# Mutating a nanobody against a Bacillota nucleotidyltransferase domain protein

The target is a polymerase beta nucleotidyltransferase domain-containing protein from Bacillota.

Target sequence: MKRYRVTQEEYDGIIRRLAEVLAQDSNVIFGYLHGSFNEKDNFGDIDIAIFLKVGSEVNFLRYEVRLEESLRKLFPFPVDVRVLNRAPVSFRYSVLKNGRKLVDKDEGLRVEFEASTLSQYFDFYPFRRLYLKEVLDLEI

Starting nanobody, numbered sequentially: EVKLVESGGGLVQPGGSLRLSCAASGSILSFNVVGWYRQTPGKQRDLVADIARDGFALYGDSVKGRFTISRDNTKNTVYLQMNSLKPEDTAVYYCYGWKLGEPDYWGQGTQVTVSS

Here is the predicted structure of the unmutated complex.
């Protein structure tokens, strides 16, 4: 319920810190900042969505909790972490629509993930092709 | 094993200043973040200030504009300049280092008391 604001410099510094940490995490393949933090002046927490290495046998819930606890020591704000690999399609779509990339270690895998998410969300192939072209500048 | 050792605490009058130092036994840049937490009796440790590898610092709301964190990488030392001290700044101040995937690194603490 508490709301926060940061200066542009603080925002940029927080982004760099998050990106550095996620880049060091060998399980994280790509990740996004999403939610209200993108609106610097009125946010409740720092929301992070990450895609983990396929086949890692990682328990996603435990990973989310441990990474959240670690990251909360880096900021005077609440931090929420959500793993994208098996998240609901509506959540994945909202991250794509409203989020900002923090780290991208495998562009091919990220593009495939994004395309798959849009395909599942819209249900219609011709509409999905148009959206991918117009919004994501992708060619299928 | 990197050790963190604080110094510079003491008794000071309200409105006064102190400068804390934290000497590391190894490379300070091996941490993603280094900085300072403080703890009053019966409460959790609260972030005071920290500085990331790229030199960008973050501050707790109650100390913004009054405290400044800095770092000397050649001496592996982190500093906290505390100005305009208030009685509510009275606490044990801990040097702190954070690395992804490792247990947190803590110093033993140094007492700061702001009292007339």

All structures and binding outcomes here are computed predictions, not measurements.

## Trial 1: R53Q and D54T

With R53Q and D54T, predicted binding falls far below that of the starting design, our first reference. In CDR2, Arg53 forms a salt bridge with the target's Glu20, and Asp54 with its Arg16. Neutralizing both leaves no reliable binding mode, plausibly because these charge pairs are lost.

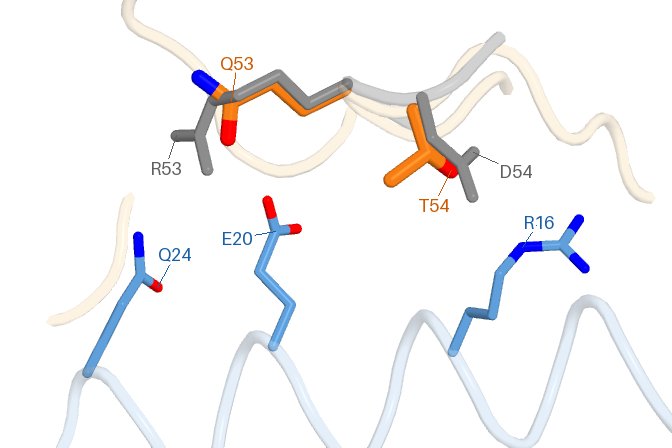
R53Q and D54T laid onto the reference pose, with old side chains gray, new ones orange and target Arg16, Glu20 and Gln24 blue. Throughout, dashed lines are the polar contacts of just the one model drawn; the discussion ignores those that don't recur across predictions.

## Trial 2: V33S and D54N

The V33S/D54N variant is predicted to underperform the reference badly. Val33 in CDR1 rests against target Arg17 and Leu74. Serine offers less nonpolar surface, while asparagine lacks the charge that paired with target Arg16. Either could explain why the nanobody no longer docks convincingly.

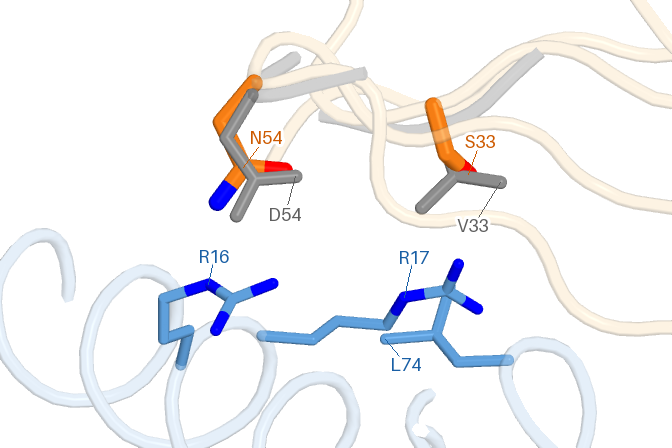
V33S and D54N on the reference pose, near target Arg16, Arg17 and Leu74.

## Trial 3: D54T and L58V

Carrying D54T and L58V, the binder forms a much weaker predicted interaction than the reference. Leu58 in CDR2 nestles among target Ile14, Arg17 and Phe75, which the shorter valine may struggle to reach. The Asp54 charge goes too, and the placement becomes uncertain.

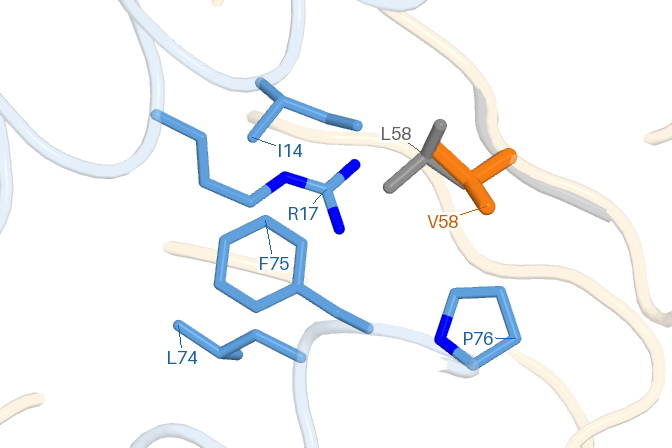
L58V on the reference pose, near target Ile14, Arg17 and Phe75.

## Trial 4: D54N and L58V

With D54N and L58V, modelled binding is greatly diminished. Asparagine preserves aspartate's shape better than threonine does, yet alongside Val58 it restores no dependable complex. Asp54 has changed only in pairs, so its own importance remains an inference.

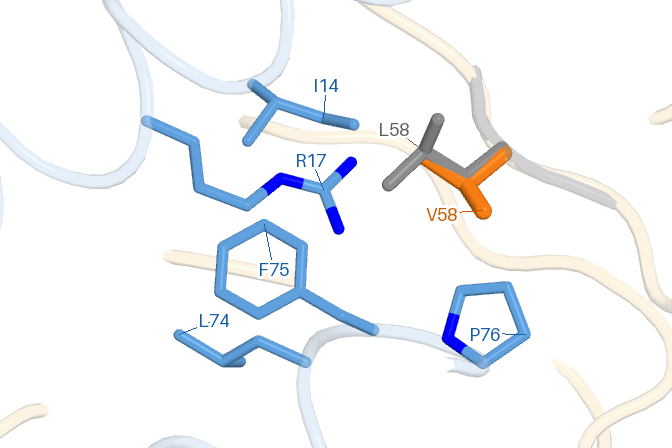
L58V overlaid on the reference, beside target Ile14, Phe75 and Pro76.

## Trial 5: F56L

The F56L variant's computed binding falls far short of the reference. Phe56 in CDR2 lies across a target helix at Glu9, Glu10 and Gly13. Glycine leaves a flat patch that may suit a ring, and with leucine this design finds no trustworthy orientation.

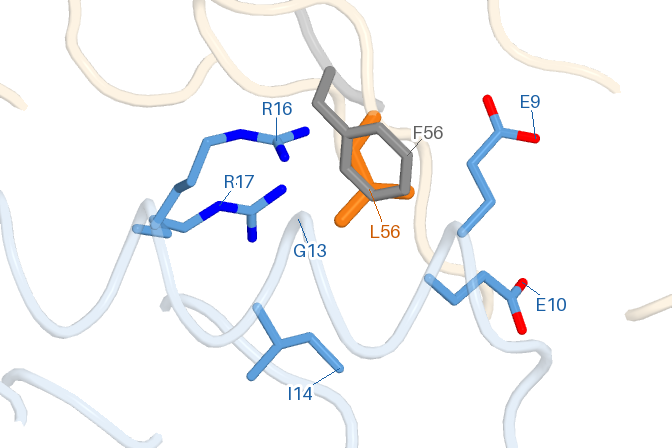
F56L beside target Glu9, Glu10 and Gly13.

## Trial 6: R53G and Y96F

Carrying R53G and Y96F, the binder is predicted to interact much more strongly and becomes the reference. Glycine gives up the salt bridge to target Glu20. At the base of CDR3, Tyr96 only grazes target Lys73, whereas Phe96 packs against it, perhaps because a ring without the hydroxyl better suits lysine's hydrocarbon stem.

Elsewhere, the binder's Leu47 gains target Phe75, its Leu58 gains target Pro76, and its Asp61 pairs with target Lys2. This trial alone cannot apportion the credit.

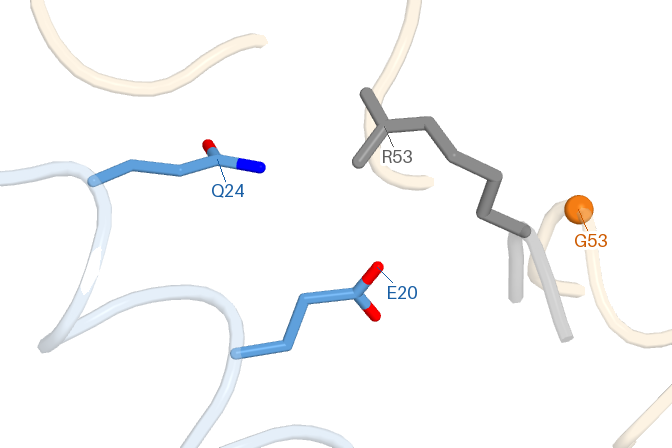
R53G near target Glu20 and Gln24.

## Trial 7: L100A

With L100A, predicted binding is diminished. Leu100 in CDR3 touches target Val21, Gln24 and Asp25, while alanine reaches only Gln24. The binder's Tyr37 picks up packing with target Lys73, apparently too little to replace the lost surface.

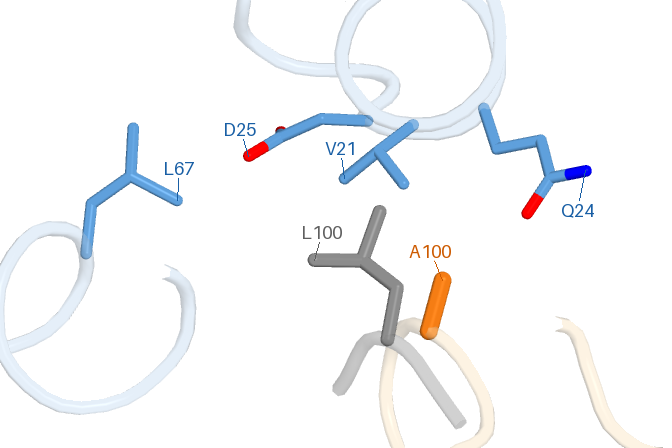
L100A beside target Val21, Gln24 and Asp25.

## Trial 8: N32E and D50R

The N32E/D50R variant trails the reference by a wide margin in modelled binding. Asn32 in CDR1 hydrogen-bonds to target Gln24, and Asp50 in CDR2 pairs with target Arg17. Setting arginine against arginine is a likely reason that no clear complex emerges, though N32E may contribute.

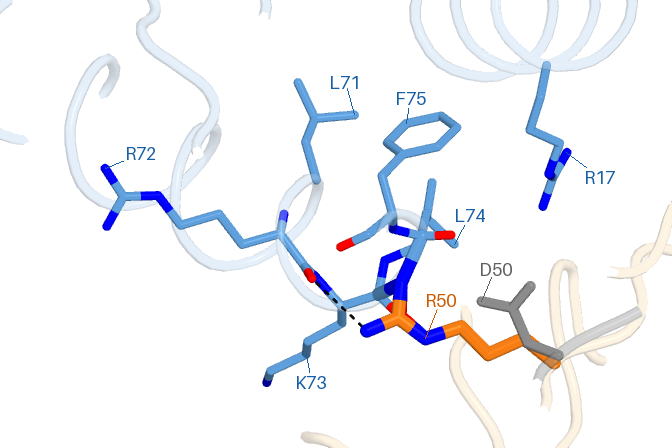
D50R near target Arg17, Leu74 and Phe75.

## Trial 9: V33S and L100V

Carrying V33S and L100V, the binder is expected to interact far more weakly than the reference. Both mutations trim nonpolar side chains, one facing target Arg17 and Leu74, the other target Val21, Gln24 and Asp25. Reduced packing is a reasonable explanation, but the variant's position is too uncertain to confirm it.

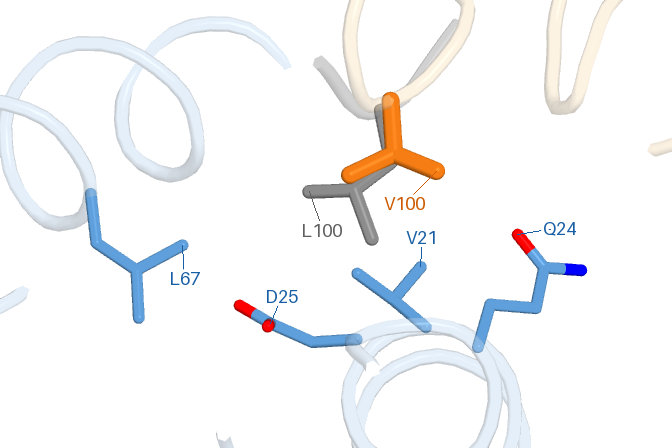
L100V on the reference pose, near target Val21, Gln24 and Asp25.

## Trial 10: G53R

With G53R, predicted binding is enhanced, and this design becomes the reference. Gly53 has no consistent partner, while the restored arginine recovers the salt bridge to target Glu20. Only Y96F now separates the binder from the start, so that mutation accounts for the gain in trial 6, which came despite R53G.

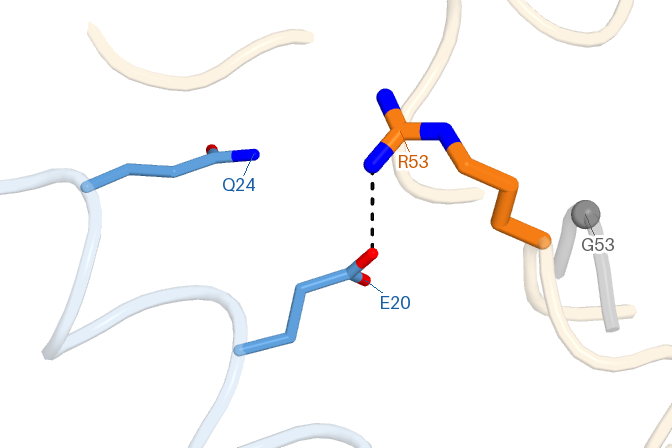
G53R beside target Glu20 and Gln24.

## Trial 11: L58F

The L58F variant greatly underperforms the reference in computed binding. The ring keeps target Ile14 and Arg17 and adds Glu10, but loses Phe75 and Pro76. The binder's Leu47 also loses target Phe75, although its Arg53 gains packing with target Glu20. Phenylalanine seems the wrong shape to fit between the target's helix and loop.

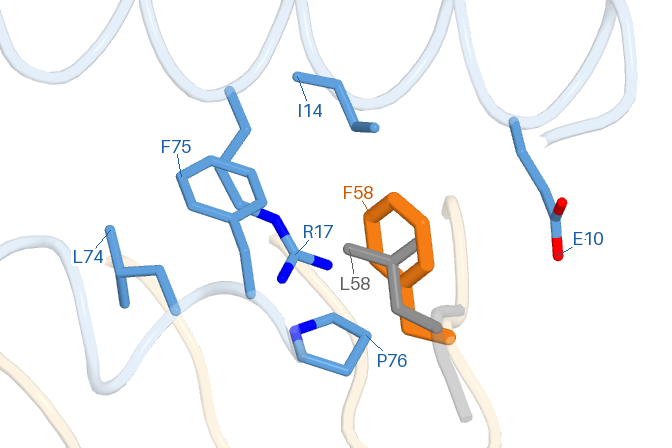
L58F among target Glu10, Ile14, Arg17, Phe75 and Pro76.

## Trial 12: V33D

Carrying V33D, the binder forms a far weaker predicted interaction than the reference. Aspartate might seem a natural partner for target Arg17, but valine makes nonpolar contact with that residue and Leu74. Burying a carboxylate there probably costs too much, and the variant cannot be placed reliably.

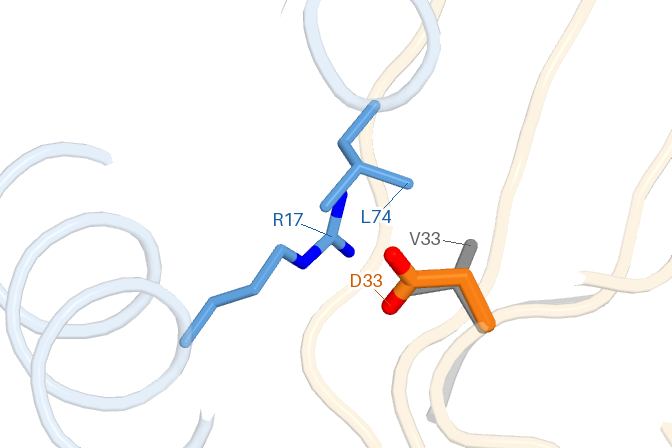
V33D on the reference pose, against target Arg17 and Leu74.

## Trial 13: I51Q and W98N

With I51Q and W98N, modelled binding drops steeply. Ile51 in CDR2 only brushes target Arg17. Trp98 in CDR3 covers target Val21, Ser70, Leu71 and Leu74 and hydrogen-bonds to Ser70. Losing the broad indole is the likelier reason no credible complex forms, but I51Q could also disturb the nanobody's own packing.

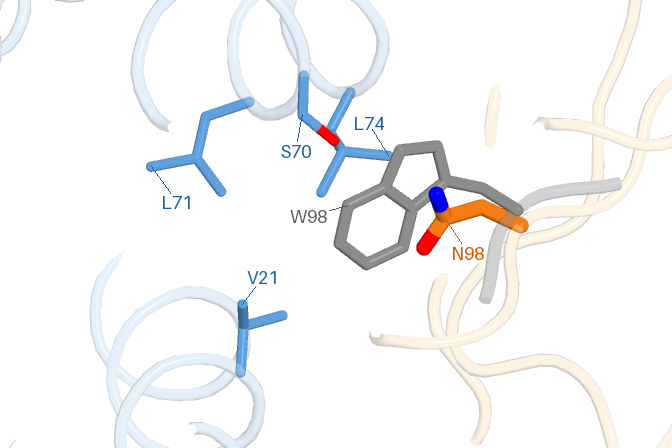
W98N on the reference pose, near target Val21, Ser70, Leu71 and Leu74.

## Trial 14: F56L and L100F

The F56L/L100F variant is predicted to outperform the reference and replaces it. Leu56 retains the ring's contacts with target Glu9, Glu10 and Gly13, and its backbone still hydrogen-bonds to target Arg17. Phe100 keeps target Gln24 and Asp25 but loses Val21.

The binder's Asn32 gains a hydrogen bond to target Glu20, and its Leu58 reaches target Glu10. Meanwhile, its Phe96 stops packing against target Lys73, and its Trp98 loses the hydrogen bonds to target Ser70. These exchanges do not clearly explain the gain. F56L was very damaging in trial 5, so its effect appears to depend on the surrounding sequence.

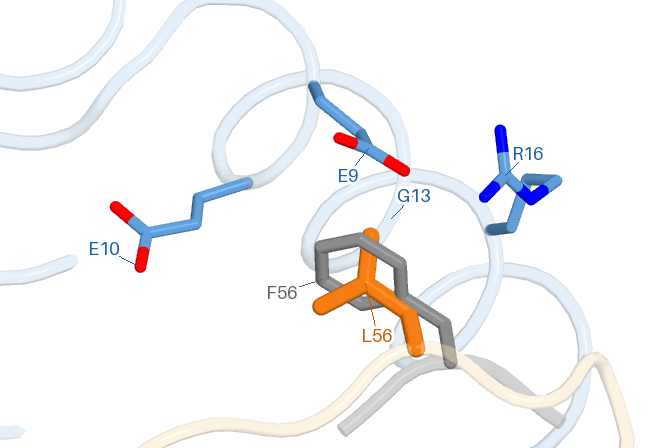
F56L beside target Glu9, Glu10, Gly13 and Arg16.

## Trial 15: L56V and D104N

Carrying L56V and D104N, the binder makes a much weaker computed interaction than the reference. Valine shortens the side chain lying over target Glu9, Glu10 and Gly13, and asparagine removes the CDR3 salt bridge to target Lys73. With no well-defined binding mode, either or both may be responsible.

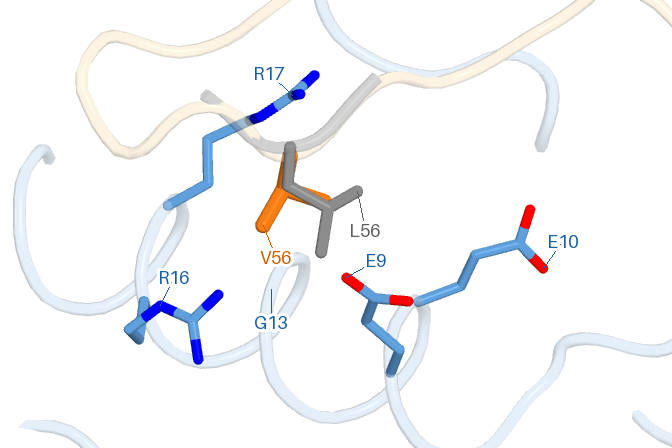
L56V on the reference pose, near target Glu9, Glu10 and Gly13.

## Trial 16: R53Y

With R53Y, predicted binding is sharply diminished. Tyrosine cannot replace arginine's salt bridge to target Glu20, and the docking becomes unreliable. Glycine also lacked that bridge yet remained docked in an earlier design, so the ring's bulk may add a penalty.

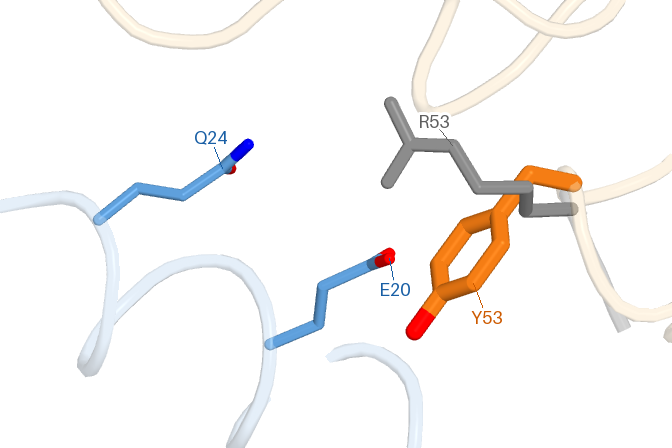
R53Y on the reference pose, near target Glu20 and Gln24.

## The final design

The best design comes from trial 14 and carries F56L, Y96F and L100F. It is predicted to bind far better than the start, through a confidently modelled interface.

Final sequence: EVKLVESGGGLVQPGGSLRLSCAASGSILSFNVVGWYRQTPGKQRDLVADIARDGLALYGDSVKGRFTISRDNTKNTVYLQMNSLKPEDTAVYYCFGWKFGEPDYWGQGTQVTVSS

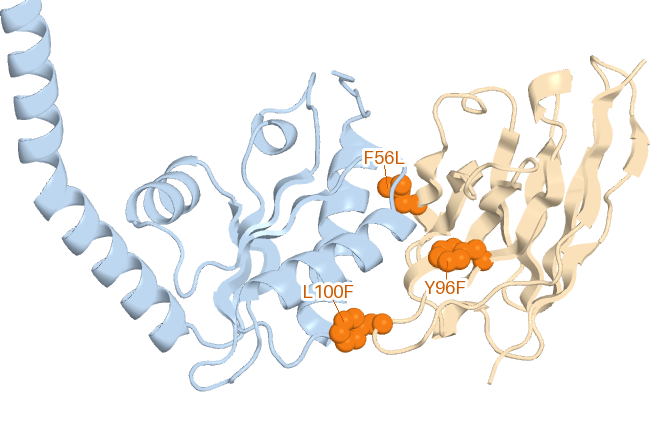
The final complex, with the target pale blue, the binder pale orange and the mutated side chains as orange spheres.

## What this target wants

The predictions favor a nonpolar center, with the binder's Val33, Leu47, Leu58 and Trp98 covering target Ile14, Arg17, Val21 and Leu74 through Pro76. Around it they favor complementary charges: binder Asp50, Arg53, Asp54 and Asp104 opposite target Arg17, Glu20, Arg16 and Lys73, respectively. Of these four binder residues, only Arg53 is tested alone.

On the binder, they also favor phenylalanine over tyrosine at 96 and a large hydrophobic residue at 100. Leucine at 56 fares well alongside Phe96 and Phe100, but poorly in the starting sequence. They argue against aspartate at 33, phenylalanine at 58, tyrosine at 53, and combinations that strip salt bridges or shrink the central nonpolar side chains.